A tyrosine stands out on one helix of our target, an HTH araC/xylS-type domain-containing protein from Tenacibaculum, and a 68-residue minibinder gathers around its ring. Every structure here is computed, and every gain, loss or lack of change is an estimate rather than a measurement.

Target: MTIKKSKIHSLLKAKNNSRLLESYTHVLWSEFIGDFKNSLKAQSITVQFSELIDQNIEHNYCAGTYAEMMEIPLKKLIQEIKQTENKTPCKFITEKVIEKAKDKLLNTKDTSQMIAYQLGFDDPYYFIKYFKKQTKLTPTQFRTQNSAT

Starting binder: SAEIRRLRRNPEVQALARRQTRRYRRLRREFRRKFGGDDEELFEDYYGVSEDDFDLDDDALREHFLNV

Folding the sequences together gives this model.
């Protein structure tokens, strides 16, 4: 939490006026409390978002859909996820989808096409490209490189 | 390679390319309707894609059409 230098300078100028100084002190305290409450609210939103993604991973919903489900504006979701995770909501979703895809690739014999459909992609080609964008490898390349047997 | 050049001329691959372009254009229209503009950063945050994501990729084509 950072108090602007200009506000500190104003408090110093007000030192001989007790009512003005009291007013500035109340403003600074109010900003601190507001920032603290916003942090707690952001963590609650992030938990709700994460749980909704986990419950709906098979639908491949975009961030806008989750914001609608949570009944908040997308820009608010963007703000809260950036505050808590330092990433976009879309990147947060993508990391979960890719983690699930990797799990299926290593723990099942399902094809890339089957995994795409299980994760809510209606175009298996698009899923293959999507996975490669995030991991640098196609699903088949990833499985081959990471299979110990 | 000659194999990829032949694959890219395949009617199914050409139909796939057209479908990708149509999907991108549909997402742009939907976004304009919802937000009233063309804020590229918000578009990319909303959908998680950029225009380049709809270009064809040789490795993805091999895996999807040739199972390699």
């Amino acid at each position: 939490m950072t108090i602007k230098k200009s506000k500190i300078h104003s408090l110093l100028k007000a030192k001989n006026n007790s009512r003005l100084l009291e007013s500035y002190t109340h403003v600074l305290w109010s900003e601190f409390i507001g920032d603290f409450k916003n942090s707690l609210k952001a963590q609650s939103i992030t938990v709700q978002f994460s749980e909704l993604i986990d419950q709906n991973i098979e639908h491949n919903y975009c961030a806008g859909t989750y914001a609608e489900m949570m009944e908040i504006p997308l820009k608010k979701l963007i703000q809260e996820i950036k505050q808590t995770e330092n990433k976009t909501p879309c990147k947060f979703i993508t990391e979960k989808v890719i983690e699930k895809a990797k799990d299926k690739l290593l723990n099942t014999k399902d094809t890339s096409q089957m995994i795409a459909y299980q994760l809510g992609f209606d175009d298996p080609y698009y899923f293959i490209k999507y996975f490669k964008k995030q991991t640098k490898l196609t699903p088949t390349q990833f499985r081959t490189q990471n299979s110990a047997t | 390679s000659a194999e990829i050049r032949r694959l890219r001329r395949n009617p199914e691959v050409q139909a796939l390319a057209r479908r990708q372009t149509r999907r991108y254009r549909r997402l742009r229209r939907e976004f304009r309707r919802k937000f009233g503009g063309d804020d590229e950063e918000l578009f990319e945050d909303y959908y998680g894609v950029s225009e380049d994501d709809f270009d064809l990729d040789d490795d993805a084509l091999r895996e999807h059409f040739l199972n390699v």

That tyrosine is target Y125, and binder L16, L56, L61, A60 and H64 all lie against it. Nearby, an acidic binder loop meets target K129, K132 and K133, while binder helix 3 rests on target L74, K75 and I78. Each design makes replacements in the parent, the best binder so far, and is judged against it.

What happens when D45N removes a charge from helix 3?

Prediction: The replacement is advantageous. D45 rests against target I78 and T88, whereas N45 keeps only I78. The contacts alone do not explain the gain, though a neutral amide may be easier to accommodate beside a hydrophobic side chain. This design becomes the parent.

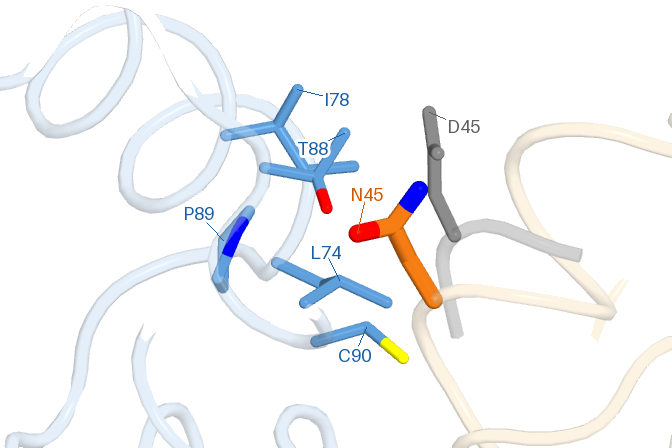
D45N near target I78, T88 and C90, with the old side chain gray, the new one orange and target residues blue. Each close-up shows one of several predicted models, with close polar atoms joined by dashes; some don't hold up in repeat predictions, and the text doesn't count them.

How does V49T+L61Q fare, with polar groups added to a loop and to helix 4?

Prediction: It comes out far behind. Binder V49 only grazes target Y126, and T49 gains a hydrogen bond to it. Q61 touches target Y125 as L61 does, but an amide may be a poorer partner for the ring. This pair cannot separate the effects, and neither replacement is kept.

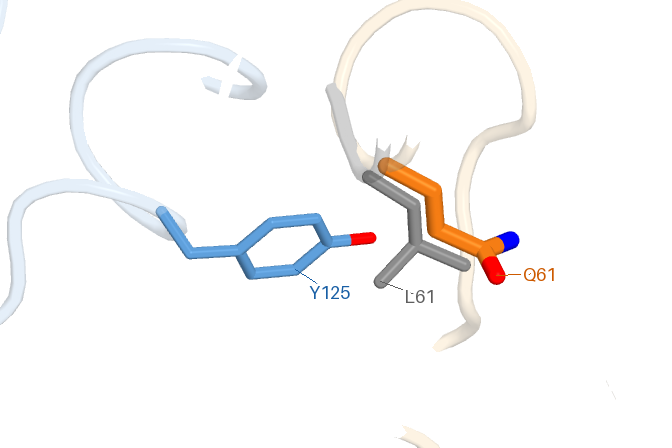
L61Q beside target Y125.

What about Y46K+D57E, in helix 3 and the acidic loop?

Prediction: Computed binding is improved, and both replacements pass into the parent. Y46 contacts target G64 and L74 and hydrogen-bonds to target E68; K46 retains only L74 in this model. E57 preserves the backbone hydrogen bond to target Y125 and the salt bridge to target K132. Elsewhere, binder L16 and Q20 gain contact with target Y126, while polar links to target D123 and K133 drop away. Neither replacement can claim the credit alone.

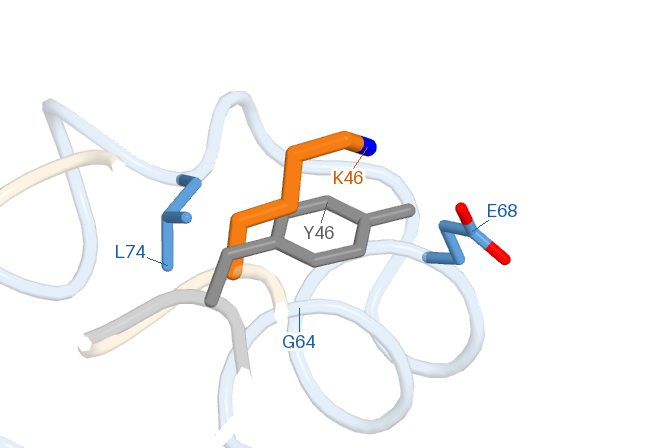
Y46K among target G64, E68 and L74.

Suppose helix 4 carries E63D+H64L: what follows?

Prediction: The pair is damaging, so the parent stands. The shorter D63 still hydrogen-bonds to target S112, T138 and T140. L64 stays on target Y125 but trades the histidine's contact with target P124 for I128. Binder L16 and Q20 leave target Y126, which suggests a shift in how the binder sits.

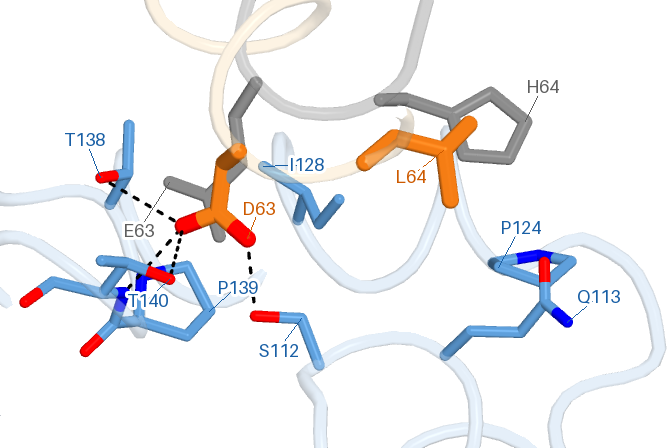
E63D+H64L with target S112, P124, I128, T138 and T140.

Where does D55E+D59H land, lengthening a loop acid and removing another from helix 4?

Prediction: It lands far behind the parent. E55 adds a backbone hydrogen bond to target Y125. H59 touches target K129 and K132 but lacks the salt bridge that D59 makes to K132. Losing an acid beside these lysines is a plausible cost, although contacts also shift elsewhere.

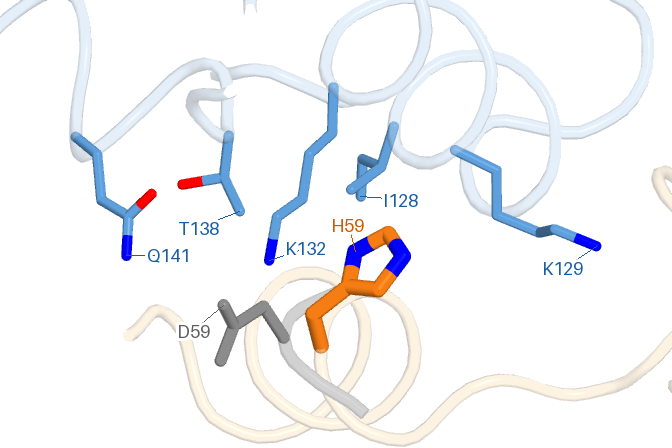
D59H near target I128, K129 and K132.

And L16W+Y47L, which adds an aromatic side chain to helix 2 and takes one from helix 3?

Prediction: Modelled binding is sharply reduced. L16 lies against target D123, Y125 and Y126; W16 gains a hydrogen bond to D123 but loses Y126. Y47 brushes target C62, while L47 finds no lasting partner. Tryptophan may be too bulky here, but either replacement could be responsible.

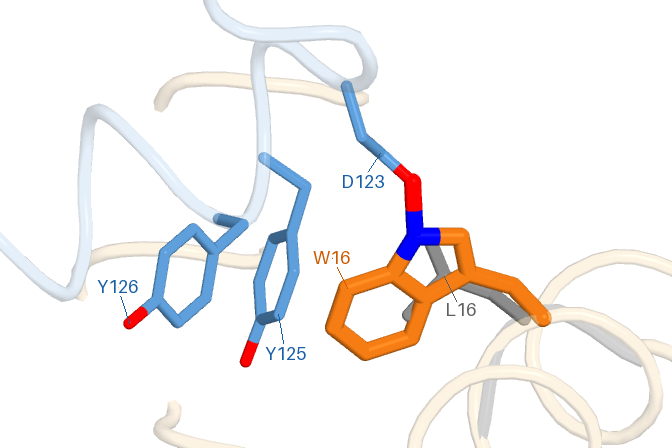
L16W beside target D123, Y125 and Y126.

What does A60Q do in helix 4?

Prediction: It is severely damaging. A60 nestles among target Y125, I128 and K129, and with glutamine the binder has no reliable placement. The likely reading is that this space suits a methyl group better than a long polar side chain.

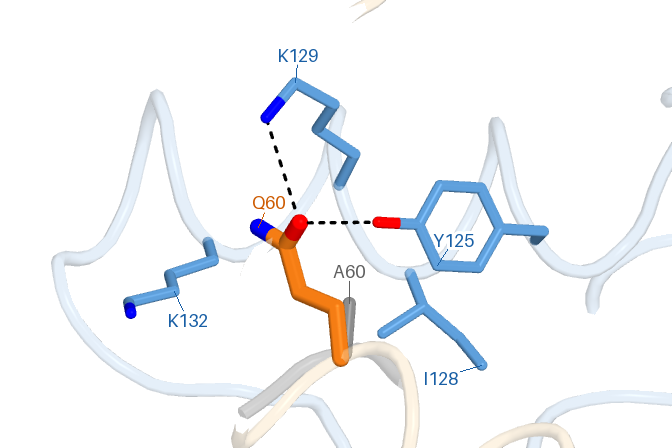
A60Q amid target Y125, I128, K129 and K132.

How does a hydrophobic replacement at the same spot, A60L, compare with the parent?

Prediction: This too falls far behind. L60 keeps the alanine's partners and reaches target K132, but binder E57 stops packing against target K129 and K132. Since polar and hydrophobic replacements both suffer, size is the probable problem, and A60 stays.

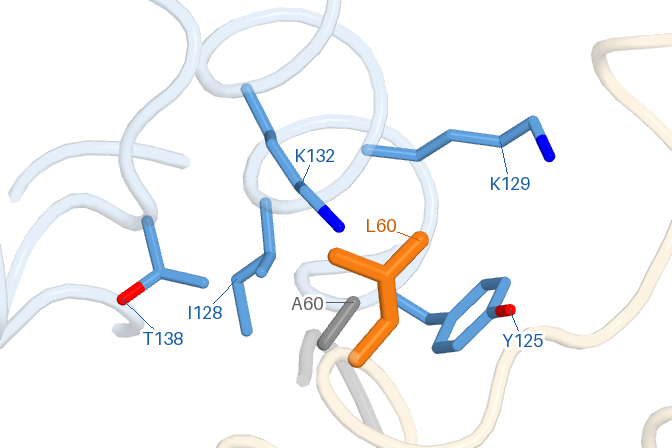
A60L with target Y125, I128, K129 and K132.

What does L61Q do on its own?

Prediction: Expected binding is greatly reduced. L61 leans on target Y125, whereas the Q61 design settles into no trustworthy arrangement. The replacement is therefore harmful even without V49T, presumably because the ring favors a nonpolar neighbor.

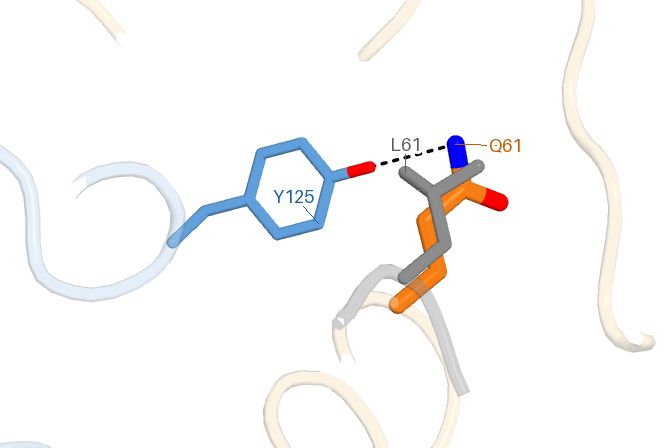
L61Q next to target Y125.

What if E57W+H64W brings tryptophans into the loop and helix 4?

Prediction: The design trails by a wide margin. In the parent, E57 pairs with target K132, and H64 rests on target P124 and Y125. The new complex is too uncertain for its contacts to be read, so lost charge and added bulk remain only possible causes.

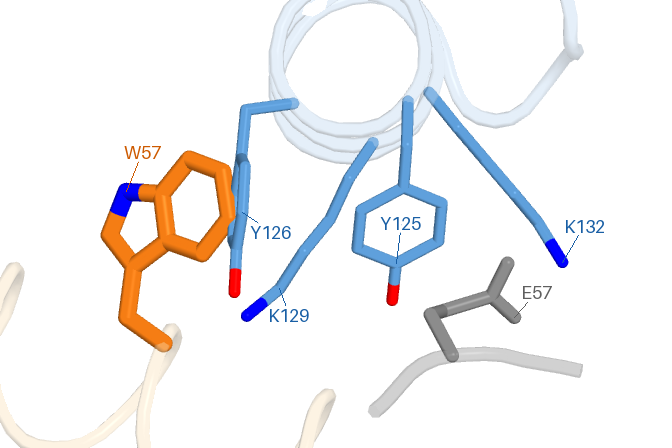
E57W laid onto the parent's pose, near target Y125, Y126, K129 and K132.

How does helix 4 respond to the positive charges of E63R+H64K?

Prediction: They are highly damaging, and no dependable pose emerges. E63 hydrogen-bonds to target S112, T138 and T140, and arginine cannot accept hydrogen bonds as a carboxylate does. That may explain the loss, though K64 also replaces the ring that meets target P124 and Y125.

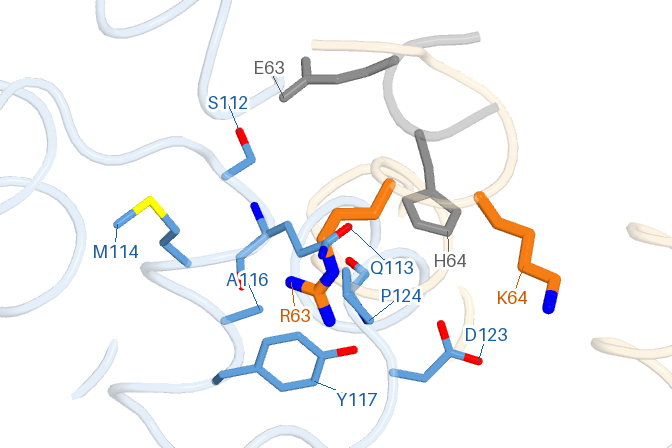
E63R+H64K overlaid on the parent's pose, with target S112, Q113, D123 and P124.

What comes of exchanging residue types between helices 3 and 4 with Y47L+L61Y?

Prediction: Computed binding drops steeply, and the binder's position becomes uncertain. Y47 has only a glancing contact with target C62, while L61 sits against target Y125. A tyrosine may crowd that ring, but Y47L is not tested alone and cannot be assumed harmless.

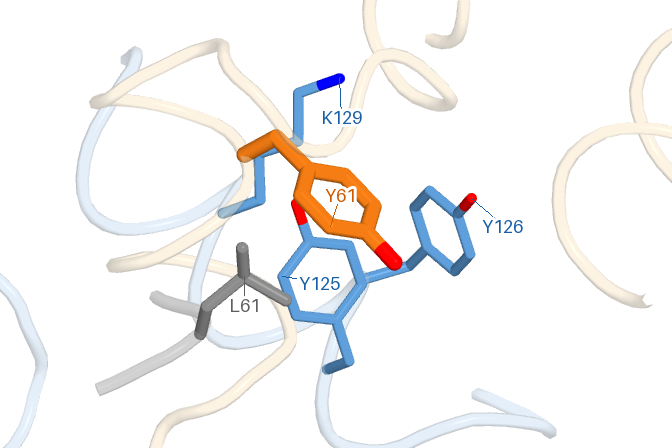
L61Y placed on the parent's pose, beside target Y125, Y126 and K129.

What about smaller side chains in helices 2 and 4, as in L16V+D59S?

Prediction: The pair comes out far behind, without a convincing pose. Valine may fall short of target D123, Y125 and Y126, which L16 reaches, and serine cannot reproduce the salt bridge from D59 to target K132. Their shares of the loss are unknown.

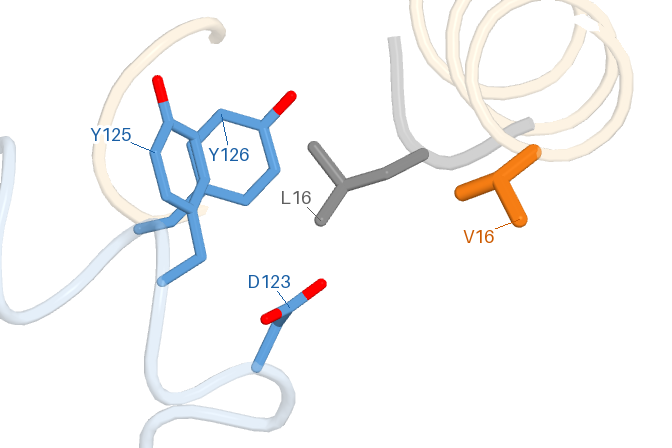
L16V superimposed on the parent's pose, near target D123, Y125 and Y126.

And longer side chains in helices 2 and 3, as in L16M+N45Q?

Prediction: This design comes out ahead and becomes the parent. The flexible M16 keeps the leucine's contacts with target D123, Y125 and Y126. Like N45, Q45 touches target I78 and hydrogen-bonds to the backbone of target C90. It adds packing against target T88 and C90 while giving up backbone bonds to target A63 and G64. The extra reach may help, but neither replacement is isolated.

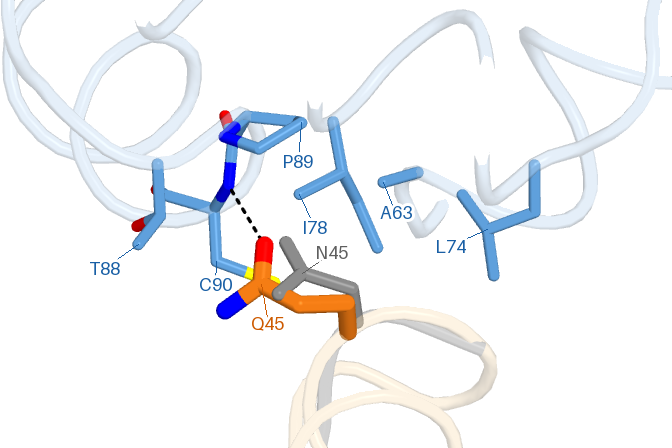
N45Q among target A63, I78, T88 and C90.

What is the effect of D52Y+E63R, in the loop and helix 4?

Prediction: It is strongly damaging, leaving no credible model of the complex. In the parent, D52 forms a salt bridge with target K133, and E63 engages target S112, T138 and T140. Both acids disappear together, so either loss could matter.

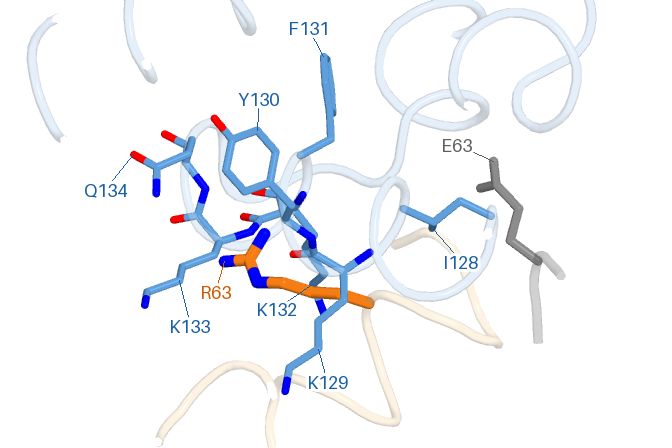
E63R laid onto the parent's pose, with target I128, K129, K132 and K133.

How does K46R+A60K, in helices 3 and 4, turn out?

Prediction: Modelled binding is much reduced, and the new contacts cannot be assigned. In the current parent, K46 touches target L74 and forms a salt bridge with target E68. Arginine preserves that charge, so suspicion falls on K60, another large residue in the alanine's place, though this pair does not prove it.

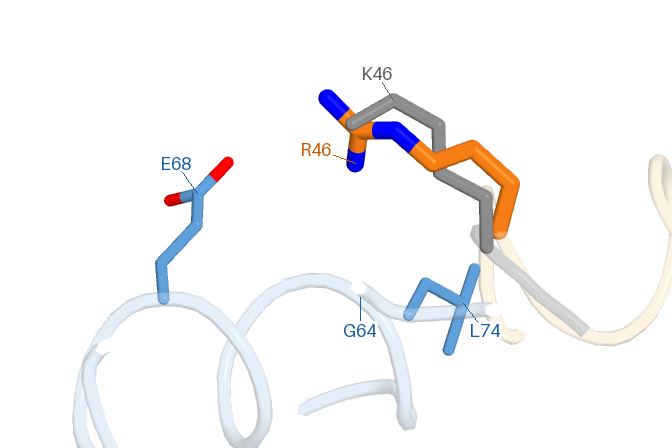
K46R overlaid on the parent's pose, near target G64, E68 and L74.

Where does D39T+E63R leave us, with one replacement in the loop before helix 3 and one in helix 4?

Prediction: It ends up far behind, with no secure placement. T39 cannot supply the salt bridge that D39 makes to target K75, and R63 again removes the acid facing target S112, T138 and T140. Every design containing E63R fares badly, which implicates it without isolating it.

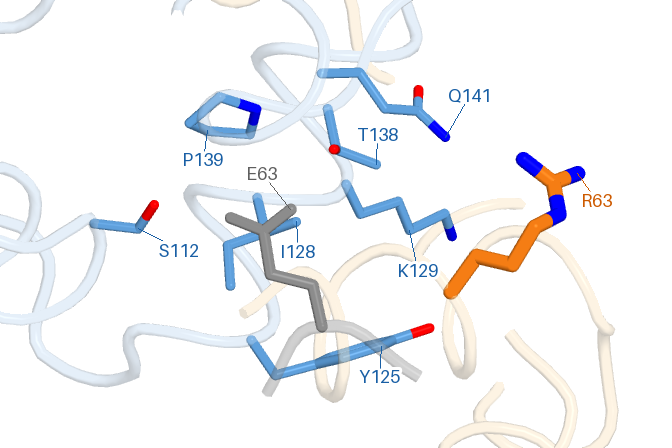
E63R placed on the parent's pose, near target S112, I128, T138 and Q141.

What does H64L do when E63 is left in place?

Prediction: It is very damaging, and the parent is retained. L64 touches target P124, Y125 and I128 just as H64 does, so the contacts do not explain the loss. The histidine's flat shape or polarity may matter.

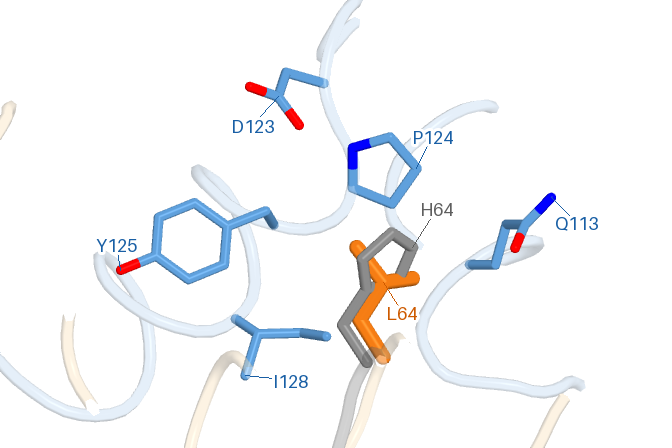
H64L beside target P124, Y125 and I128.

The best design overall is the one produced by L16M+N45Q. It differs from the start by L16M+D45Q+Y46K+D57E, comes out far ahead of it in the prediction, and has a confidently modelled interface.

Final binder: SAEIRRLRRNPEVQAMARRQTRRYRRLRREFRRKFGGDDEELFEQKYGVSEDDFDLEDDALREHFLNV

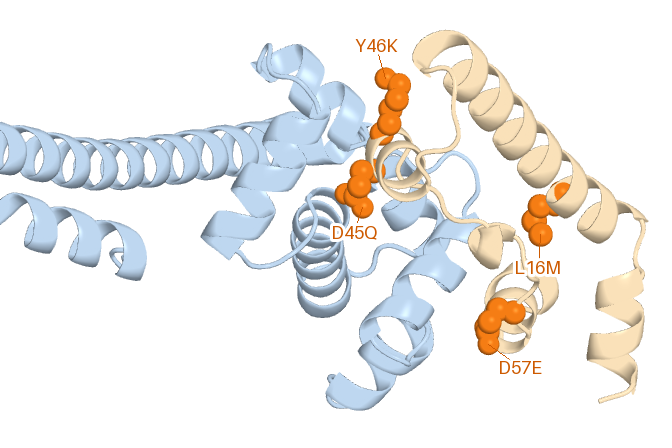
The final complex, with the target pale blue, the binder pale orange and side chains that differ from the start as orange spheres.

So what does this target want? Around target Y125, the predictions favor a close fit: methionine or leucine at binder position 16, a small alanine at 60, leucine at 61 and histidine at 64. Facing target K129, K132 and K133, they favor keeping the binder's acids at 52, 53, 57 and 59, with E63 nearby to accept hydrogen bonds from target S112, T138 and T140. At the patch under helix 3, they favor a neutral amide at binder position 45 beside target I78, and the best model pairs binder K46 with target E68 and binder D39 with target K75.

The clearest things to avoid, each predicted from single replacements, are enlarging binder A60, putting glutamine at 61 and putting leucine at 64. Paired replacements also argue, less directly, against a positive charge at 63, tryptophan or valine at 16, and removing acids that face the target's lysines.